Side-chain swaps in an antibody Fv against a Planctomycetota carrier domain

The target was a carrier domain-containing protein from Planctomycetota bacterium.

Target sequence: MVDRKKIWDGVAEYLVGETDLDKSISEISDSTDIKKDLEFDSLQLATMVLDLEEDYEIDIADEITSLVTVGDVVDLIVKLKEDS

Starting Fv, numbered sequentially along each chain: VH: QVQLVQSGAEVKKPGSSVKVSCKASGGSKSFRLIGWVRQAPGQGLEWVGSVLEKRDIPNYARKFQGRVTITADKSSNIAYMELTSLRFEDTAVYYCARHGNVTASDDDDSSEDSQLVWGQGTTVTVSS VL: QSALTQPPSASGSPGQSVTISCTGTYNDNGIYLGMSWYQQHAGKVPKLMIFEVNKRPSGVPDRFSGSKSGNTASLTVSGLQAEDEADYYCSSLAVRPITYVFGGGTKLTVL

Predicted structure:
């Protein structure tokens, strides 16, 4: 059984650590926009994708342009872990 | 506004090594990539390699594999490219380039994804 | 990794418009982010003219514009001036592995 909350916590912690903004995890939700709200640029997005692929042993780089919100990222990871 | 200042010109003998430095200042992004691009006289831009500063993971073009080492020191904001076993054909201008922020000129204040910001270049001449 | 292909030269008369193309190969299924154009005068450092396909950095004249259709990006220089004579390079960020790729360059001549 894939634990969505555990994956969400890991992704949120990653994003808070990578943004240059002074954000806490309590300010992050599924609807948080990674580029708009966290001000990620292309390099940060590419690096996030590769870090998450390594951490979760998944292949998501082809979906990079569809990963708009925190919820999008978490949902994709959950889906891929459930399918494996 | 990222600004990059490189070390001065070098004249080297074949078989020796050169180490070029690149000091970054300014900019608000903590996540950075430092790359090195060279340009031989009359030639185009040639990617040498890069390092992701946070992960300290280099990536080198195949042509330079085994002869180049690219490093970055986050505490000093200085990156280095060392090229060993120098040959006459290594004579070129070597540019450092960093992923940095650029402000678009339109009124929407879209401080969008920046691209490479370039240092002034370091001329390396390999001569006997 | 894919190559970015540019024409080796382009030309136009003062006041005209010129378009320079930059085409990627088919073996890269969209794992490239952005598209930038750099201007380089002889003996000078490259200068960013366009980023994210169609955006201009502060201080770049609006006669420089960019677009993309499919795997081909284009730089258009309108109202050509003598100072536009330079080499122009396209570039993109590859994701796997993370690296920048460059086109071979286009020498723009103002006649």
């Amino acid at each position: 059984m894939v634990d969505r909350k555990k994956i969400w916590d890991g992704v949120a912690e990653y994003l808070v650590g990578e943004t240059d903004l002074d954000k806490s995890i309590s300010e992050i939700s599924d609807s948080t926009d990674i580029k708009k709200d966290l001000e990620f640029d292309s390099l940060q997005l590419a690096t996030m994708v590769l870090d998450l692929e390594e951490d979760y042993e998944i292949d998501i780089a082809d979906e990079i342009t569809s990963l708009v919100t925190v919820g999008d990222v978490v949902d994709l990871i959950v889906k891929l872990k459930e399918d494996s | 506004q990222v600004q990059l200042v490189q070390s001065g010109a070098e004249v080297k003998k074949p078989g020796s090594s050169v180490k070029v430095s690149c000091k970054a200042s300014g900019g608000s992004k903590s996540f950075r990539l430092i790359g090195w691009v060279r340009q031989a006289p009359g030639q185009g831009l040639e990617w040498v390699g890069s390092v992701l500063e946070k992960r300290d993971i280099p990536n080198y073009a195949r042509k330079f594999q085994g002869r180049v080492t690219i490093t970055a020191d986050k505490s000093s904001n200085i990156a280095y490219m060392e090229l060993t076993s120098l040959r006459f054909e290594d004579t070129a201008v070597y540019y450092c380039a960093r992923h940095g922020n650029v402000t678009a000129s339109d009124d929407d204040d879209s401080s969008e994804d920046s691209q490479l910001v370039w240092g002034q270049g370091t001329t390396v001449t390999v001569s006997s | 990794q894919s190559a970015l292909t540019q024409p080796p030269s382009a030309s136009g008369s003062p006041g005209q418009s010129v378009t320079i193309s930059c085409t990627g190969t088919y073996n890269d299924n969209g794992i490239y982010l952005g598209m930038s154009w750099y201007q380089q005068h002889a003996g000078k450092v490259p200068k960013l003219m366009i980023f994210e396909v169609n955006k201009r950095p502060s201080g770049v004249p609006d006669r420089f514009s960019g677009s993309k259709s499919g795997n081909t990006a284009s730089l258009t220089v309108s109202g050509l001036q003598a100072e536009d004579e330079a080499d122009y390079y396209c570039s993109s960020l590859a994701v796997r592995p993370i690296t920048y790729v460059f086109g071979g360059g286009t020498k723009l001549t103002v006649l």

All structures and effects on binding here were computed, not measured, and reflect how a structure prediction model judged the interface.

Trial 1 combined heavy-chain H99->Y with light-chain I31->V, L93->E and I98->W, and was predicted to be strongly deleterious. The Fv could no longer be placed on the target with confidence. Originally, H99 had hydrogen-bonded to target D41 and touched L43, and I31 had rested on target D62. L93 had covered target S42 and L43, and I98 had lain across target A46, T47 and L50. A charge beside that leucine or a bulky ring against the helix could have been responsible, but the swaps could not be separated.

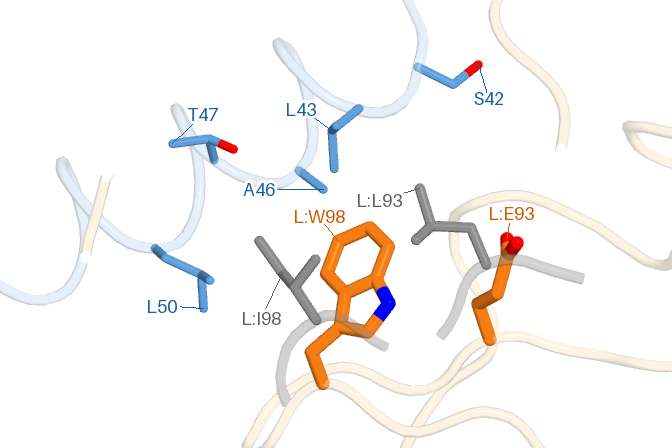
Light-chain I98->W and L93->E near target S42, L43, A46, T47 and L50, with old side chains gray, new ones orange and target residues blue. Throughout, dashed lines are the polar contacts of just the one model drawn; the text follows the consensus of the predictions, so the two can differ.

Trial 2 made heavy-chain F31->P and D113->N with light-chain L33->K and V95->I, giving a much poorer predicted binder. In CDR-L1, K33 gave up the leucine's contacts with target S42 and I64, while I95 reached target L50 and I64 instead of A46. N113 removed a like-charge pairing with target D41 but kept only a backbone hydrogen bond to S42. Heavy-chain position 31 stayed clear of the target. The lost contacts around target S42 may have outweighed the gains.

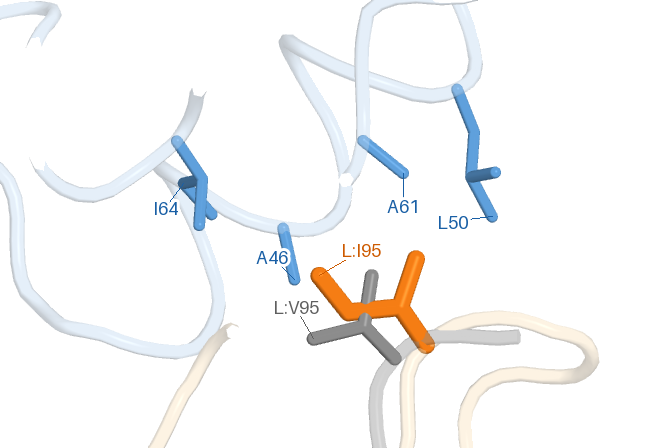
Light-chain V95->I near target A46, L50, A61 and I64.

In trial 3, light-chain I31->K and V95->Y were predicted to be deleterious. The lysine lost the isoleucine's contact with target D62 and formed no salt bridge, despite the opposite charges. The tyrosine left target A46 for A61 and I64, hydrogen-bonding to the A61 backbone, which apparently did not compensate.

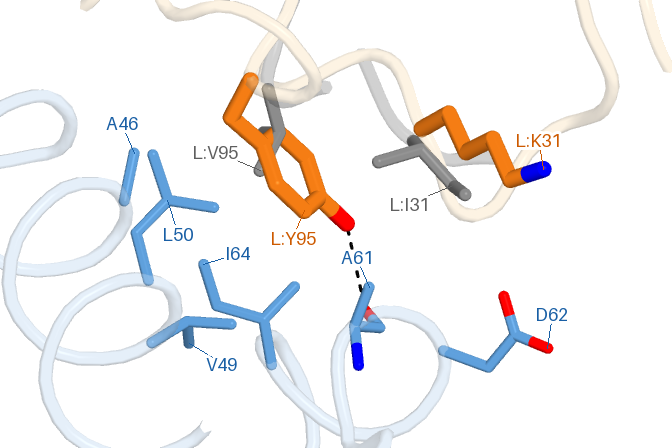
Light-chain V95->Y and I31->K near target A46, L50, A61, D62 and I64.

Trial 4 joined heavy-chain S28->N, F31->V and L33->V to light-chain L33->G, and the prediction was strongly deleterious. Heavy-chain V33 still touched target L43, and positions 28 and 31 remained out of contact. The glycine, however, had no side chain to cover target S42 and I64. The pose shifted, and heavy-chain K54 lost its salt bridge to target E18.

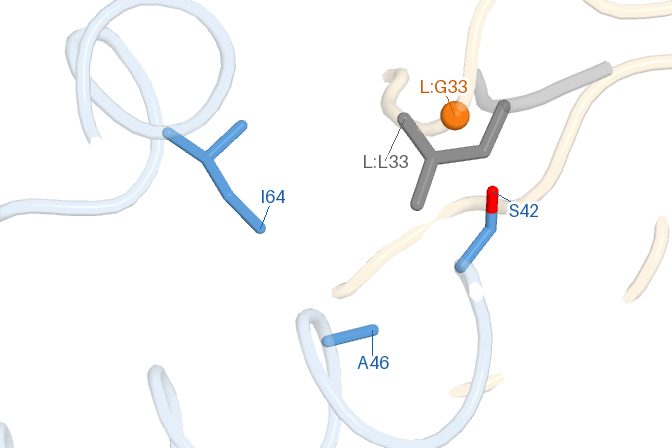
Light-chain L33->G near target S42, A46 and I64.

Heavy-chain K54->Y, H99->M and D113->Y with light-chain L93->Y made trial 5 a far poorer predicted binder. Y54 exchanged the salt bridge to target E18 for contact with T47 and a hydrogen bond to D51. M99 kept target L43 but lost the bond to D41, and Y113 lost the aspartate's bonds to target S42. Y93 retained the leucine's partners. Removing several polar anchors at once was a plausible cause.

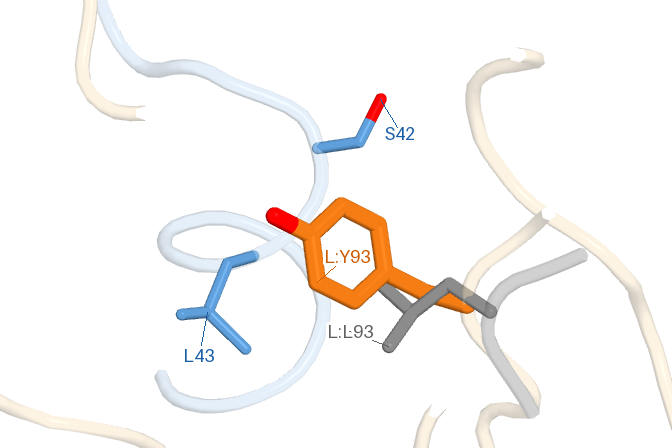
Light-chain L93->Y near target S42 and L43.

Trial 6, heavy-chain K29->S with light-chain I31->V, was predicted to be neutral. Neither residue at position 29 engaged the target. The valine kept the contact with target D62 and added I64, so a smaller branched side chain seemed sufficient. The starting Fv remained the best design so far.

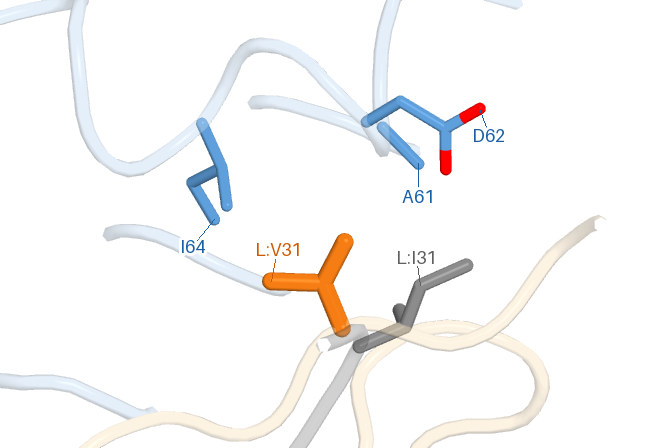
Light-chain I31->V near target A61, D62 and I64.

Heavy-chain K29->T and F31->I were likewise predicted to be neutral in trial 7, and were not kept. Neither CDR-H1 position held a lasting target contact before or after, which probably explained the tolerance.

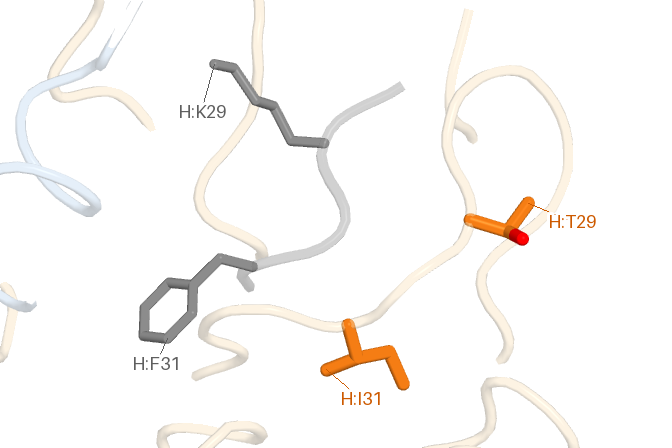
Heavy-chain F31->I and K29->T, with the old binder overlaid on the new pose and no target residue near enough to draw.

Trial 8 paired heavy-chain R55->L and N101->K with light-chain L93->E and R96->L. It was predicted to be strongly deleterious, and no reliable placement emerged. R55 had formed a salt bridge with target D51, and R96 with target E53 and D59, whereas N101 had only grazed target D41. Leucines cannot pair with carboxylates, and the glutamate added negative charge facing an acidic target. Either could have contributed.

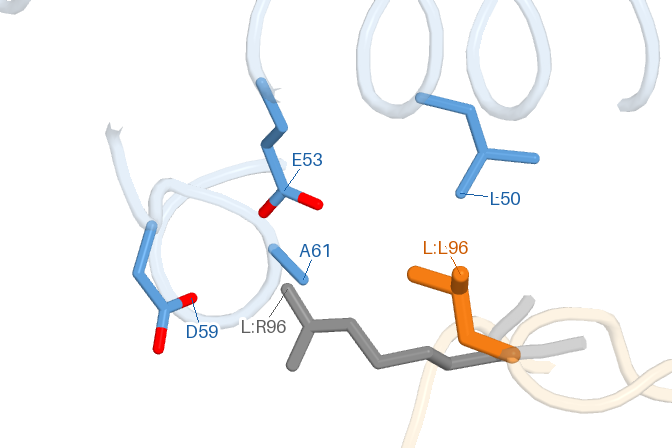
Light-chain R96->L near target L50, E53, D59 and A61.

Trial 9 introduced heavy-chain F31->R and L33->I with light-chain L33->R and L93->N, yielding a much poorer predicted binder. Heavy-chain I33 kept target L43, and R31 found no partner. Both light-chain replacements lost the leucines' hold on target S42, L43 and I64. The pose moved, and heavy-chain H99 lost its bond to target D41. Added positive charge did not appear to substitute for nonpolar contact.

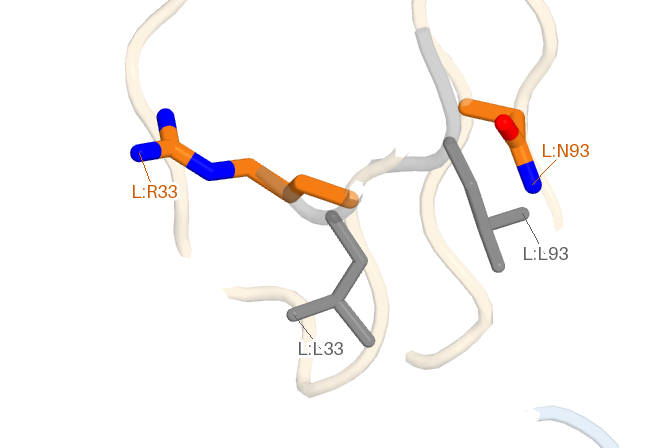
Light-chain L33->R and L93->N, with the old binder overlaid on the new pose and no target residue within drawing range.

In trial 10, heavy-chain F31->Y and light-chain I31->F were predicted to be deleterious. The tyrosine newly reached target E18 and Q44, hydrogen-bonding to E18, and the phenylalanine added target A61 to the existing D62 contact. Heavy-chain K54 no longer lay against target E18, but otherwise the contacts did little to explain the decline.

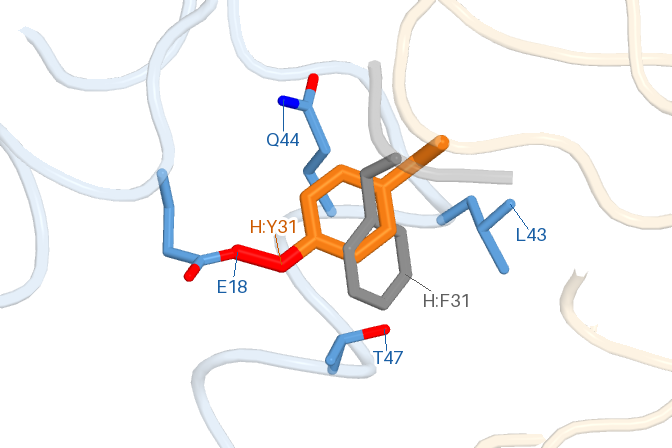
Heavy-chain F31->Y near target E18, L43, Q44 and T47.

Trial 11 combined heavy-chain V102->K with light-chain I31->V and was predicted to be beneficial. Where V102 had made no lasting contact, the lysine reached from CDR-H3 to hydrogen-bond with the backbone of target E39. V31 again added target I64 to D62. The pose shifted, bringing heavy-chain S114 and light-chain E52 onto target D41, while heavy-chain H99 lost its bond there. The neutral showing of I31->V in trial 6 pointed toward the lysine, although it was never tested alone. Both swaps were carried forward into the new best design so far.

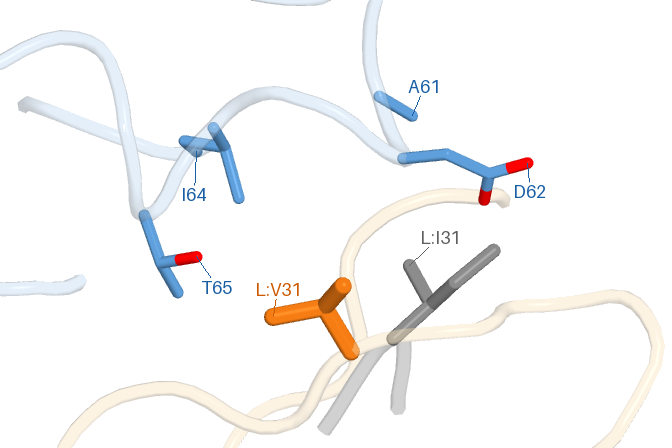
Light-chain I31->V near target A61, D62, I64 and T65.

Trial 12 applied heavy-chain K102->V, S114->D and L116->I with light-chain G30->E, producing a poorer predicted binder. The reversion removed the bond to target E39, and D114 lost the serine's bond to target D41. E30 lost a faint contact with target D62, and position 116 remained uninvolved. Dropping a lysine and adding two carboxylates probably suited this acidic surface poorly.

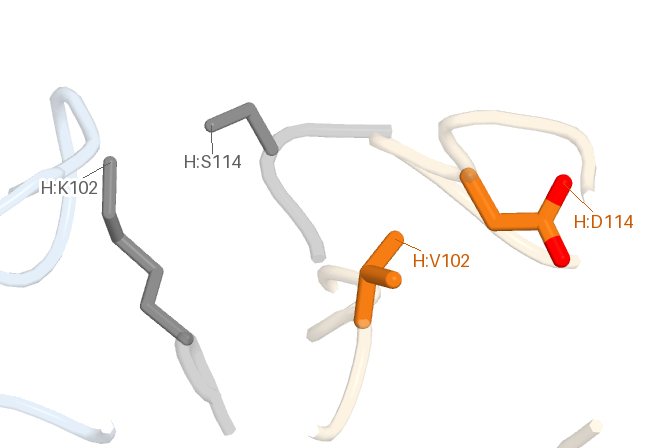
Heavy-chain K102->V and S114->D, with the old binder overlaid on the new pose and no target residue close enough to show.

Trial 13 made heavy-chain L33->Q, R55->H and N101->K with light-chain R96->K, producing a better predicted binder. Q33 preserved the contact with target L43. H55 stayed against target L50 and replaced the arginine's salt bridges to D51 and E54 with a hydrogen bond to D51. K101, previously out of contact as asparagine, just reached target D20. In CDR-L3, K96 bridged both target E53 and D59 and touched A61, where the arginine in this pose had bridged only E53. Heavy-chain R32 also gained a salt bridge to target D20, though heavy-chain S114 left D41. Better-placed charges may have helped, but no single swap could be credited. All four entered the best design so far.

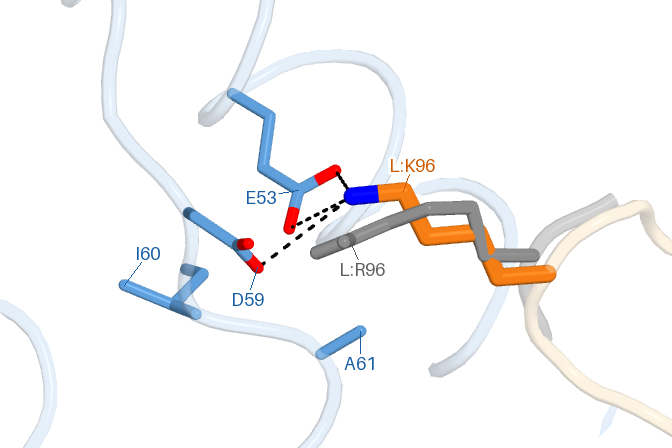
Light-chain R96->K near target E53, D59, I60 and A61.

Heavy-chain H55->W and light-chain E52->Q were predicted to be deleterious in trial 14. The tryptophan kept the histidine's contacts with target L50 and D51 and added T47. In CDR-L2, E52 had hydrogen-bonded to both the backbone and side chain of target S42, whereas the glutamine only brushed target F40 and D41. That loss seemed the likelier cause, since a carboxylate accepts hydrogen bonds more strongly than an amide.

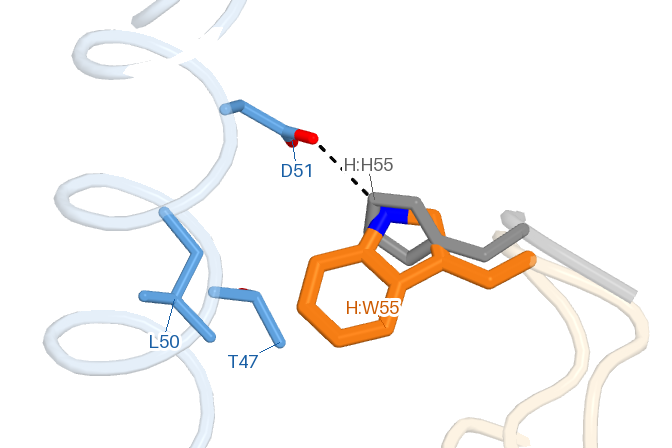
Heavy-chain H55->W near target T47, L50 and D51.

Trial 15, light-chain G34->Y and E52->H, gave a far poorer predicted binder. The backbone of G34 had hydrogen-bonded to target S42. The tyrosine lost that bond, though it touched S42 and bonded to target K35. The histidine lost both of the glutamate's bonds to target S42. Together, the bulkier rings may have prevented a close approach to this serine.

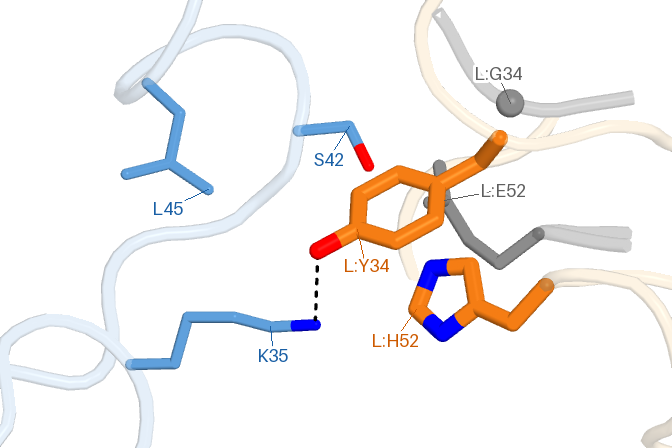
Light-chain E52->H and G34->Y near target K35, S42 and L45, with the old binder overlaid on the new pose.

In trial 16, heavy-chain K102->R with light-chain Y100->D was predicted to be neutral and was not kept. The arginine traded the lysine's hydrogen bonds with target D20 and E39 for a salt bridge to D20, suggesting that either long cation could serve. The aspartate lost only a marginal contact with target L43.

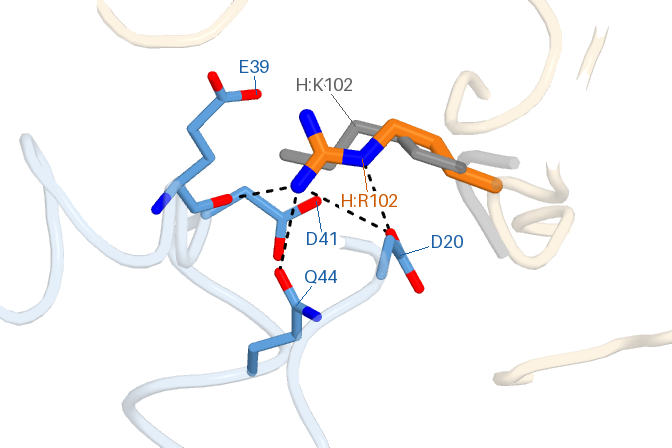
Heavy-chain K102->R near target D20, E39, D41 and Q44.

Trial 17 made heavy-chain A104->P and E112->D, with a neutral predicted effect. Neither original CDR-H3 residue engaged the target, and afterward only the proline skimmed target D20. The best design so far stood.

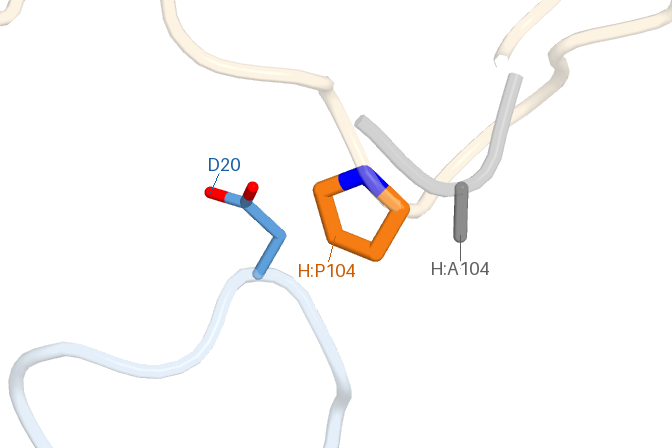
Heavy-chain A104->P near target D20.

Trial 18, heavy-chain L52->P with light-chain V31->A, yielded a poorer predicted binder. The proline lost a slight contact with target L43, and the alanine only grazed target I64, which the valine had rested against. Heavy-chain H55 also left target L50, and light-chain V95 moved from target I64 to L50. Thinner coverage of I64 or a distorted CDR-H2 could have been responsible.

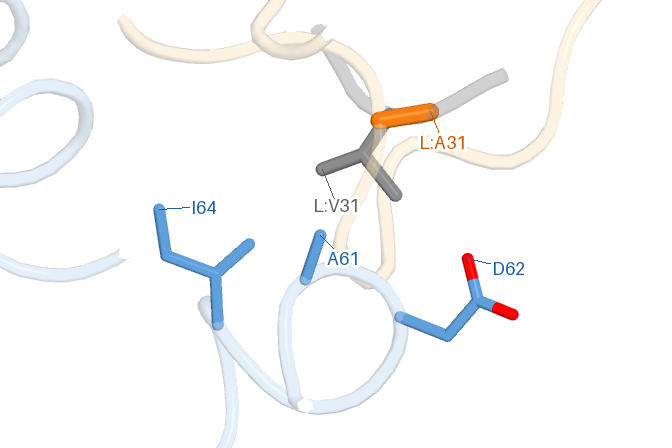
Light-chain V31->A near target A61, D62 and I64.

The best design overall came from trial 13. It carried heavy-chain L33->Q, R55->H, N101->K and V102->K with light-chain I31->V and R96->K. It was a far better predicted binder than the starting Fv, with a confidently modelled interface.

Final sequence: VH: QVQLVQSGAEVKKPGSSVKVSCKASGGSKSFRQIGWVRQAPGQGLEWVGSVLEKHDIPNYARKFQGRVTITADKSSNIAYMELTSLRFEDTAVYYCARHGKKTASDDDDSSEDSQLVWGQGTTVTVSS VL: QSALTQPPSASGSPGQSVTISCTGTYNDNGVYLGMSWYQQHAGKVPKLMIFEVNKRPSGVPDRFSGSKSGNTASLTVSGLQAEDEADYYCSSLAVKPITYVFGGGTKLTVL

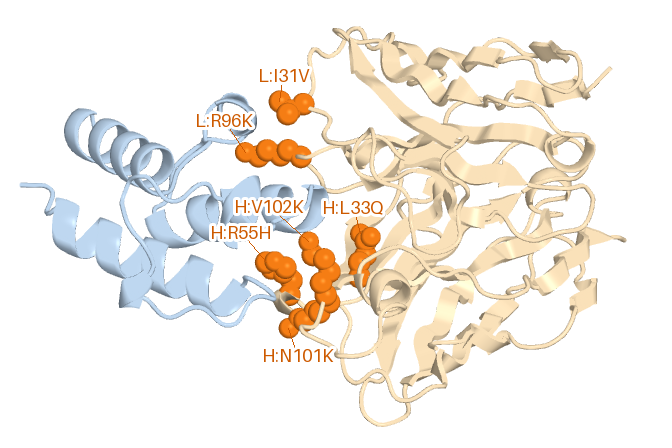
The final complex, with the target pale blue, the binder pale orange and side chains that differ from the start shown as orange spheres.

The predictions favored a nonpolar center ringed by polar and positive groups, though combined swaps left individual contributions uncertain. Light-chain V31, L33, L93, V95 and I98 covered target S42, L43, A46, L50 and I64, where medium-sized aliphatic side chains were preferred. Target S42 also took hydrogen bonds from light-chain E52 and the backbone of G34, favoring a carboxylate and a glycine there. Heavy-chain Q33 and H99 met target L43, and H99 and H55 supplied hydrogen bonds to target D41 and D51.

Around the acidic rim, the predictions favored long cations: heavy-chain R32 by target E18 and D20, heavy-chain K54 by E18 and D51, lysine or arginine at heavy-chain 102 by D20, and light-chain K96 by E53 and D59. They argued against charging or shrinking the central leucines, adding aromatic bulk at the interface, and removing the hydrogen bonds to target S42 or the partners of the acidic rim.